# Mutating a nanobody against a nuclear transport factor 2 family protein

The target is a nuclear transport factor 2 family protein from Mycobacteriales.

Target sequence: MTLDLRHIASMFYDAVAGGDVPALREVVSSSFAEDAWLRRPESLPGGGVCDGRDHILAFMEKAVGKVPLVVRAIDVNGAGTEAYAHIEITLGETSTSALEWWSYAGGQVVSVKAFYWDTAAMVGAG

Starting nanobody, numbered sequentially along the chain: EVQLVESGGGLVRAGGSLRLSCAASLRTLSDSEYFMGWFRQDPGKEREFVAAISWSGGFTSYPDSVKGRFTISKDNARNAVYLQMNNLKPEDTAVYYCAVITESTRTGDELVYWGQGTQVTVSS

Co-folded model of the target and the binder:
């Protein structure tokens, strides 16, 4: 069955925040395109591009339950092809807002691109 | 490459309204989705996300602190975004920055462009 983008993103973030590896694996395996990609800023630990669903899953399984995450909003466009997630994350003792842009086509997530608005504060530079 | 010019800031009493404008020069952003947005910052504090809008989709996002009071909009013909701020509170006092987030067409890395900021002051 094909889930819509709002449900996919919600399940993804719930799994990450709750430390639920089986749920994360199910969402990624069933709803992400094989050639999907995930991007985080290069300046962050583990930053750059995860190219392909298998790489996304491997990276995210390491992060599940280790990074405090609060979802403030998930908004999906009228066509159900893009979602914009406003989250707050904590790395060490520093928290920041981030926007994650989801793209969806052909019944699958195609990409997730993370925008951290103040990465300098996250790495301790002023 | 990208130039951002903010306007519309000023002094207003609590409960009042202001409309901020930001005009952008977007010569290198033709093929990918990108976002324009507003941030604000008090002296000595971290920059706070206020609003974002997608260029092509009209998709908008706001934090709870301003949702229902602030509205971001765009004018594609003028390459501009606006922030309508209603029911202003003293807590909204800050320098407001326009921003564009996109990616490099060569590397795919995140690129962030910031304006110089415009002061908004809300008096009791």
């Amino acid at each position: 069955m094909t889930l819509d983008l709002r449900h996919i993103a919600s399940m993804f973030y719930d799994a990450v925040a709750g430390g639920d590896v089986p749920a994360l694996r199910e969402v990624v395996s069933s709803s992400f395109a094989e050639d999907a990609w995930l991007r985080r800023p290069e300046s962050l630990p583990g930053g750059g591009v995860c190219d392909g669903r298998d790489h996304i899953l491997a990276f995210m399984e390491k992060a599940v339950g280790k990074v405090p995450l609060v979802v403030r909003a998930i908004d999906v466009n009228g066509a159900g092809t893009e979602a914009y997630a406003h989250i707050e994350i904590t790395l060490g003792e520093t928290s920041t807002s981030a926007l994650e842009w989801w793209s969806y086509a052909g019944g699958q997530v195609v990409s997730v691109k993370a925008f951290y608005w103040d990465t300098a504060a996250m790495v301790g530079a002023g | 490459e990208v130039q951002l010019v903010e306007s519309g800031g000023g002094l207003v009493r609590a409960g009042g309204s202001l409309r901020l404008s930001c005009a952008a020069s977007l010569r290198t952003l033709s093929d990918s989705e990108y976002f324009m947005g507003w941030f604000r910052q008090d002296p000595g504090k971290e920059r706070e996300f206020v609003a974002a809008i997608s260029w092509s989709g009209g998709f908008t996002s706001y934090p709870d602190s301003v949702k229902g009071r602030f509205t971001i909009s765009k004018d594609n013909a003028r390459n501009a975004v606006y922030l309508q701020m209603n029911n202003l509170k003293p807590e909204d006092t800050a320098v407001y920055y326009c921003a564009v987030i996109t990616e490099s067409t060569r590397t795919g890395d995140e690129l962030v462009y910031w304006g110089q900021g415009t002061q908004v002051t809300v008096s009791s």

All structures and binding effects here come from computation, not measurement.

## CDR2 and the neighboring loops

Round 1 makes E33I, S56I and F59L in the binder. E33, in CDR1, rests against the target's W101. In CDR2, S56 has no lasting contact, while F59 covers the target's D75, V76, N77 and Y84. For predicted binding, the set is harmful. The variant cannot be placed reliably, perhaps because leucine covers that patch less well than a flat ring.

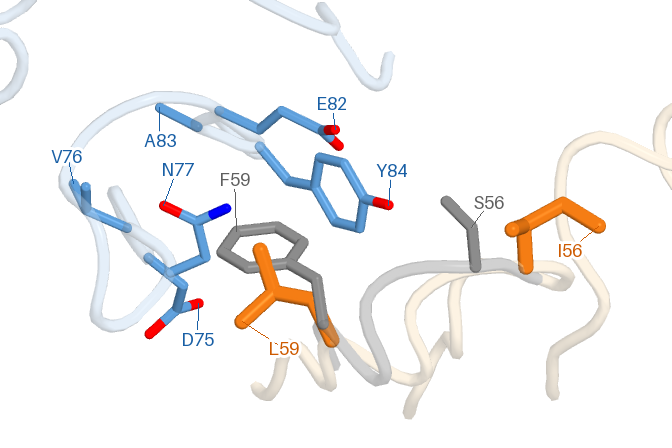
F59L and S56I near target D75, V76, N77 and Y84, with old side chains gray, new ones orange and target residues blue. Only one of the repeated predictions is pictured each time, with dashes for its possible hydrogen bonds; only those that persist from model to model count as bonds in the text.

Round 2 returns to the start with T60H in CDR2 and T102S and D109G in CDR3. T60 grazes the target's D75, T102 grazes its F115, and D109 sits against the like-charged target E42. Predicted affinity turns out lower. No dependable binding mode emerges, so contacts cannot explain the loss, though glycine may loosen the loop.

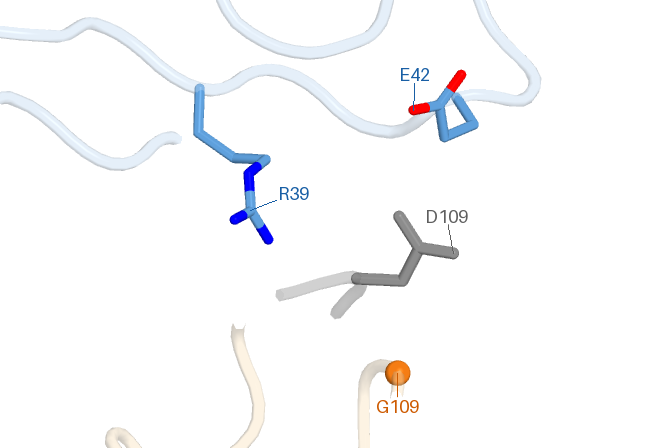
D109G overlaid on the earlier pose, beside target R39 and E42.

Round 3 tries E33L, F59Y and T60S, changing the binder residues that meet the target's W101 and its D75 to Y84 patch. The combination disfavors modelled binding, and the binder's placement becomes uncertain. Tyrosine keeps the ring at 59, so either its hydroxyl fits badly or the cost lies elsewhere, such as the lost charge at 33.

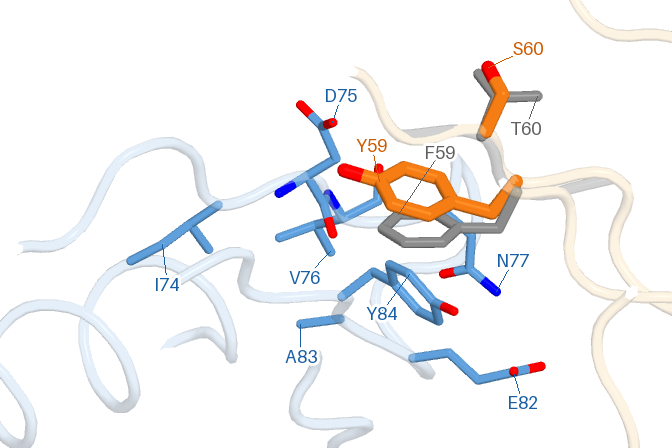
F59Y and T60S overlaid on the earlier pose, near target D75, V76, N77 and Y84.

## The target's aromatic face and its charged rim

Round 4 brings F35G, I101N and E103P. The binder's F35, in CDR1, lies against target Y84, W101 and F115. In CDR3, I101 meets target F115 and W117, and E103 forms salt bridges with target R39 and K113. These mutations seem to hurt predicted binding. No convincing complex forms, plausibly because hydrophobic packing and charge pairing disappear together.

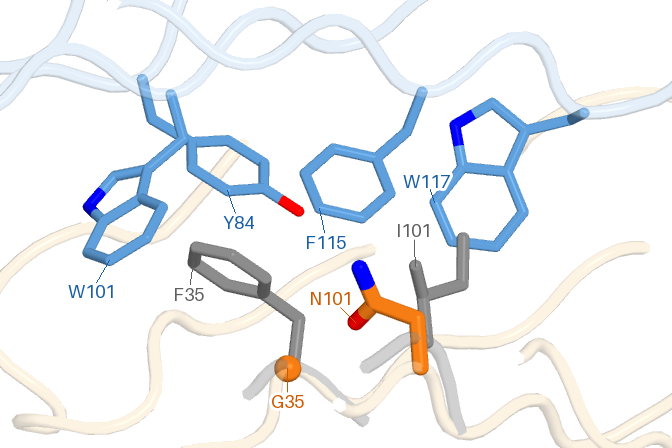
I101N and F35G overlaid on the earlier pose, among target Y84, W101, F115 and W117.

Round 5 examines F59W and I101W, enlarging the binder side chains that face target Y84 and the F115/W117 pair, respectively. Computed binding is diminished. The model finds no settled arrangement, and one or both indole rings may be too bulky.

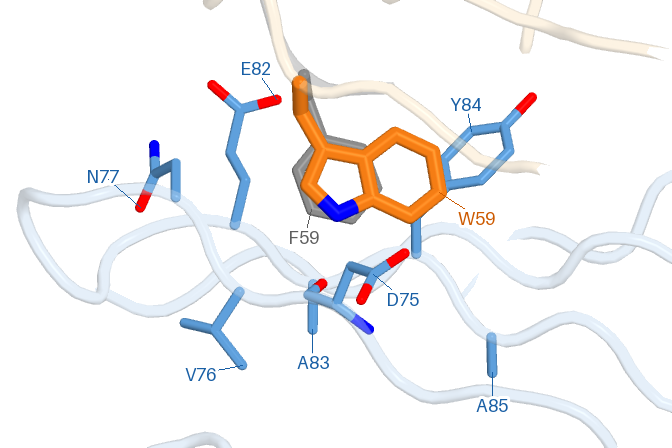
F59W overlaid on the earlier pose, near target D75, V76, N77 and Y84.

Round 6 introduces Y34F and D109E. The binder's Y34, in CDR1, has no stable target contact, and D109 still lies beside the target's E42. When you put these in, predicted affinity rises, and this becomes the running best. Neither new residue holds a contact, but the binder's E33 gains a hydrogen bond to target Y84. Glutamate's longer reach may let the charge swing away from E42, although Y34F could equally contribute.

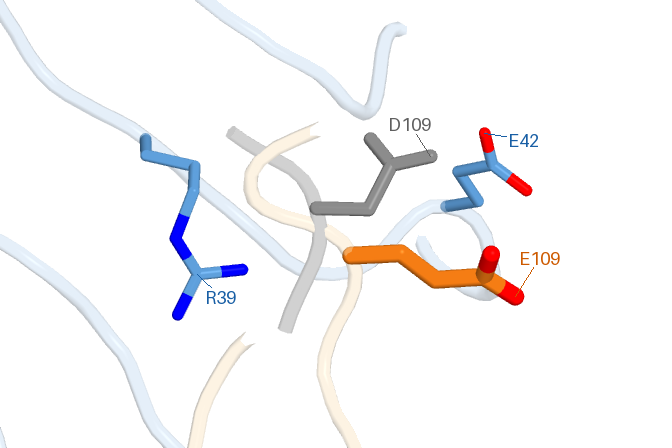
D109E with target R39 and E42.

Round 7 adds F35W, F59R and G108E to that design. The binder's F35 now touches target Y84, L99, W101 and F115, F59 touches D75 and Y84, and the backbone of G108, in CDR3, hydrogen-bonds to target R39. For modelled binding, the trio is very harmful, leaving no trustworthy pose. Tryptophan may crowd the aromatic cluster, and replacing glycine may strain the loop. Arginine's potential to pair with D75 does not rescue the set.

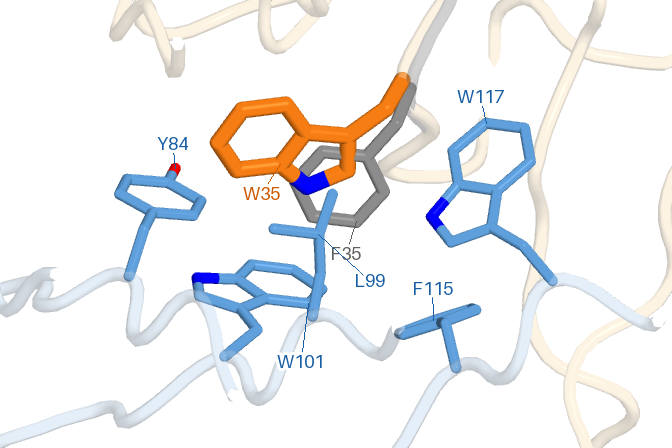
F35W overlaid on the earlier pose, among target Y84, L99, W101 and F115.

Round 8 tests E33S, F59V and T102G. In the running best, E33 hydrogen-bonds to target Y84 and leans on W101, F59 lies over D75 and Y84, and T102 brushes F115. Predicted affinity comes out lower. The binder relocates: V59 lands on target M11, D14, A15 and A23, S33 meets target E26, and G102 skims target S30. Binder F35 leaves F115, S54 leaves Y84 and I101 leaves Y116. The smaller side chains probably cannot hold the original site.

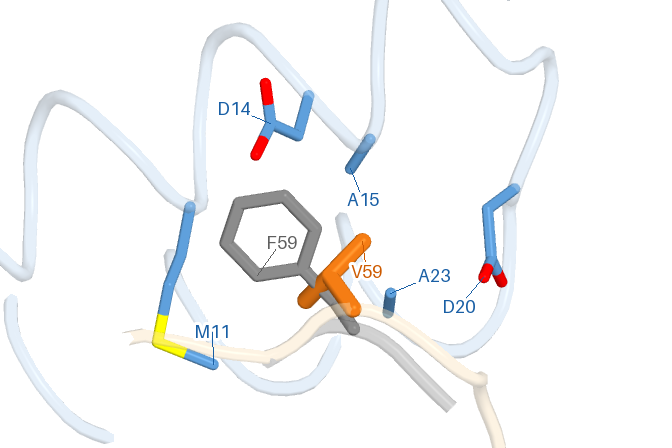
F59V near target M11, D14, A15 and A23, with the old binder overlaid on the new pose.

## CDR3 along the target's K113 to W117 stretch

Round 9 makes E103Q and E110F. The binder's E103 pairs with target R39 and K113, while E110 touches target P41, F115 and Y116 and hydrogen-bonds to the Y116 backbone. The pair strongly disfavors predicted binding, and no reliable complex remains. Glutamine cannot form salt bridges and phenylalanine has no hydrogen-bonding side chain, so either loss could matter.

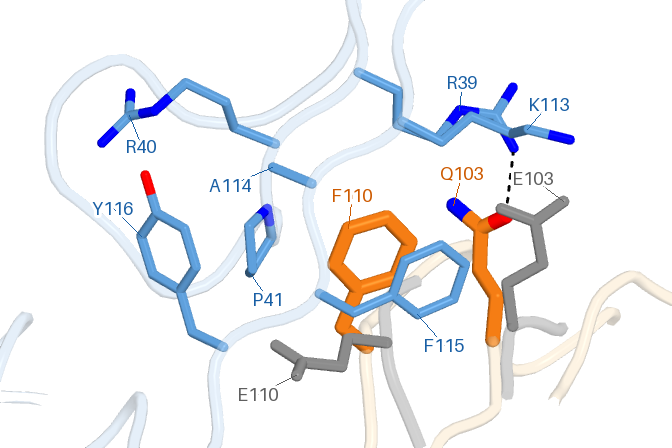
E110F and E103Q near target R39, P41, K113, F115 and Y116.

Round 10 combines D31S and I101V. The binder's D31, in CDR1, makes no regular contact, and I101 rests on target F115, Y116 and W117. These mutations seem to hurt computed binding badly, with the binder's position left unresolved. The old contacts do not explain so large an effect from such modest changes.

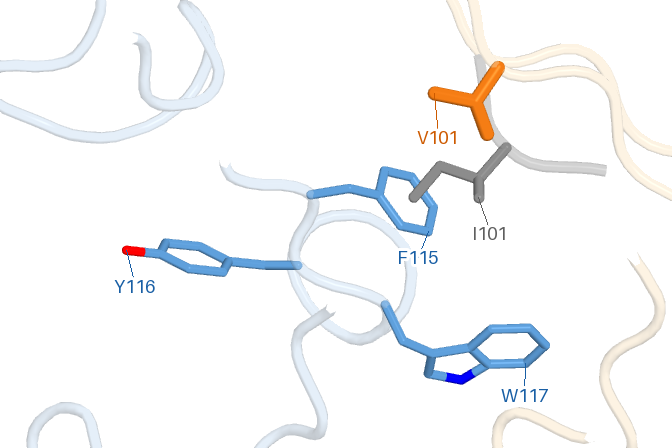
I101V beside target F115, Y116 and W117.

Round 11 examines F35V and E103R. The binder's F35 sits among target Y84, L99, W101 and F115, and E103 bridges target R39 and K113. Predicted binding is greatly diminished, and no credible pose appears. Valine probably underfills the aromatic site, while arginine would face positive charges.

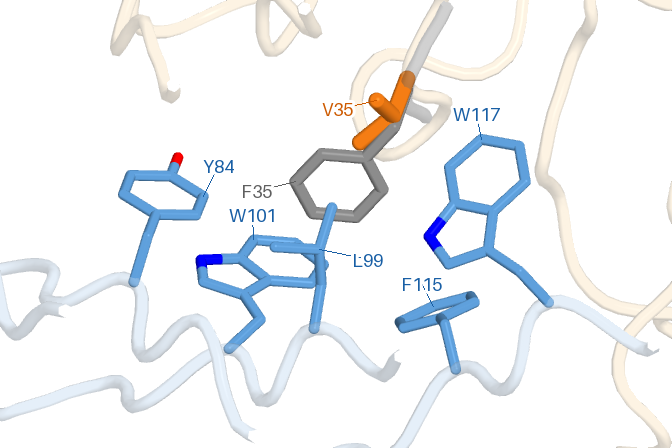
F35V overlaid on the earlier pose, among target Y84, L99, W101 and F115.

Round 12 brings S54P, T60A and I101A. In CDR2, S54 touches target Y84 and T60 grazes D75, while I101 lies along target F115, Y116 and W117. With these in the binder, predicted affinity rises sharply, giving a new running best.

The binder shifts. P54 meets both target Y84 and W101, A60 has no lasting contact, and A101 touches just W117. Binder E33 leaves target Y84 and W101 to lie against F115 and form a salt bridge with K113, which E103 gives up. Proline may stiffen CDR2 while offering a nonpolar ring, and alanine at 101 may allow the reseating. Smaller is not automatically better, though, since valine there was part of a large loss, and no mutation here is tested alone.

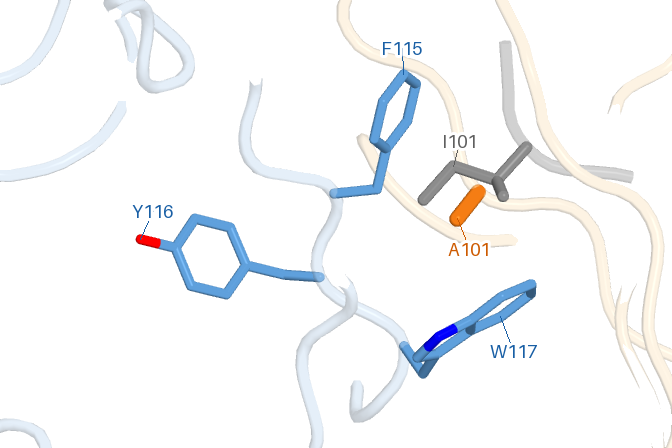
I101A beside target F115, Y116 and W117.

## The loop flanks and the edge of the site

Round 13 builds on that design with D31F, L111K and V112P. The binder's D31 remains out of contact. In CDR3, L111 touches target P41, and V112 touches target W117 and D118. For predicted binding, the set is beneficial, and it becomes the running best. None of the new residues holds a target contact, but binder T105 gains one with target Y116 as E103 leaves F115. The effect may be indirect, perhaps through proline shaping CDR3.

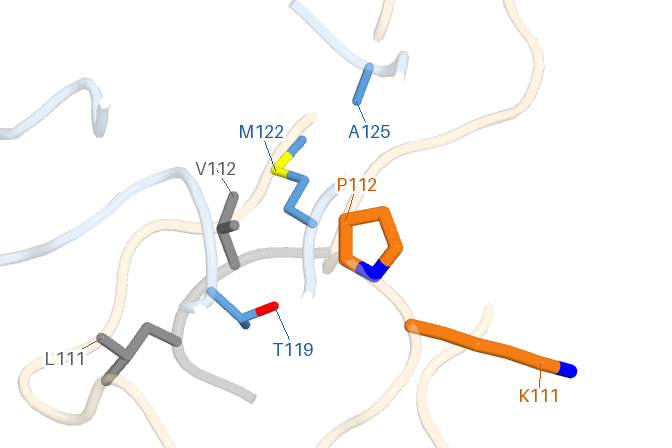
V112P and L111K with target T119, M122 and A125, the old binder overlaid on the new pose.

Round 14 tries A52P, S61R and T102V. In CDR2, A52 touches target W117, and S61 hydrogen-bonds to target D75 and H86 while lying against Y84. The binder's T102 now shares a backbone hydrogen bond with target Y116. Modelled affinity turns out much lower, with no well-defined complex. Arginine may be too long for serine's polar niche, and proline could distort the start of CDR2.

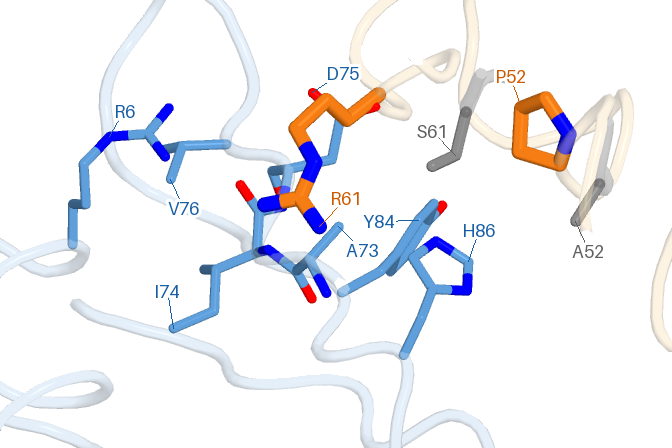
S61R and A52P overlaid on the earlier pose, near target D75, Y84 and H86.

Round 15 makes E110Q and P112V, at CDR3 positions that have no stable target contact in the running best. The pair strongly disfavors predicted binding. In a shifted pose, Q110 touches target P41 and F115 and hydrogen-bonds to the A114 and Y116 backbone, V112 meets W117, and E103 regains F115. Meanwhile, binder E33 loses its salt bridge to target R39, A52 loses W117 and P54 loses target W101. The new CDR3 contacts seem to come at the expense of more useful ones elsewhere.

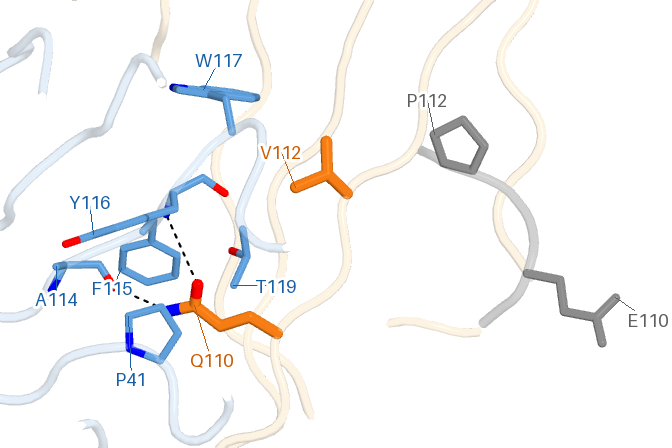
E110Q and P112V near target P41, A114, F115, Y116 and W117, with the old binder overlaid on the new pose.

## What this target wants

The overall best is the round 13 design, carrying D31F, Y34F, S54P, T60A, I101A, D109E, L111K and V112P. It is predicted to bind far better than the start, with a confidently modelled interface.

Final sequence: EVQLVESGGGLVRAGGSLRLSCAASLRTLSFSEFFMGWFRQDPGKEREFVAAIPWSGGFASYPDSVKGRFTISKDNARNAVYLQMNNLKPEDTAVYYCAVATESTRTGEEKPYWGQGTQVTVSS

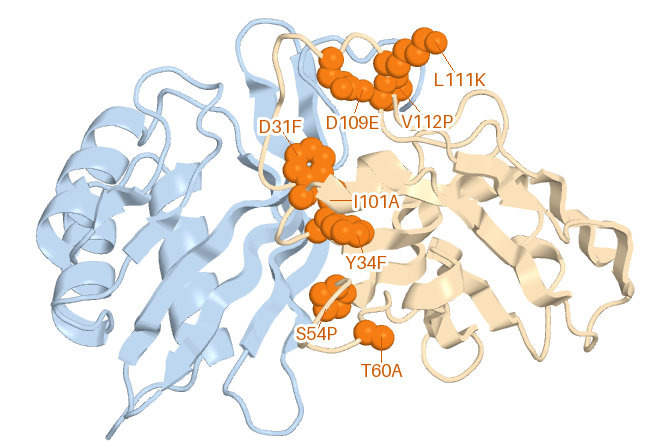
The final complex, with the target pale blue, the binder pale orange and side chains that differ from the start as orange spheres.

The predictions favor nonpolar side chains of the right size against the target's aromatic face. Binder F35 is central, touching Y84, L99, W101, F115 and W117, with P54 against Y84 and W101. Target W117 is enclosed by binder F39, A52, A99 and A101, and its backbone hydrogen-bonds to binder W114. Binder F59 covers the D75 to Y84 patch, and F49 meets H86.

Around that core, the models favor matched charges and small polar groups. Binder E33 pairs with target R39 and K113, and E103 with R39. Target D75 takes a salt bridge from binder K67 and hydrogen bonds from S61 and the Y62 backbone. In CDR3, T102 bonds backbone to backbone with target Y116, and T105 hydrogen-bonds to target S43.

Because mutations always came in groups, the cautions are inferences. The predictions argue against resizing F35 or F59, removing the negative charge at 33 or 103, and putting bulk at 61 or 101. They also favor keeping E110 and P112 even though neither holds a contact, since adding contacts from that part of CDR3 coincided with losing the favored pose.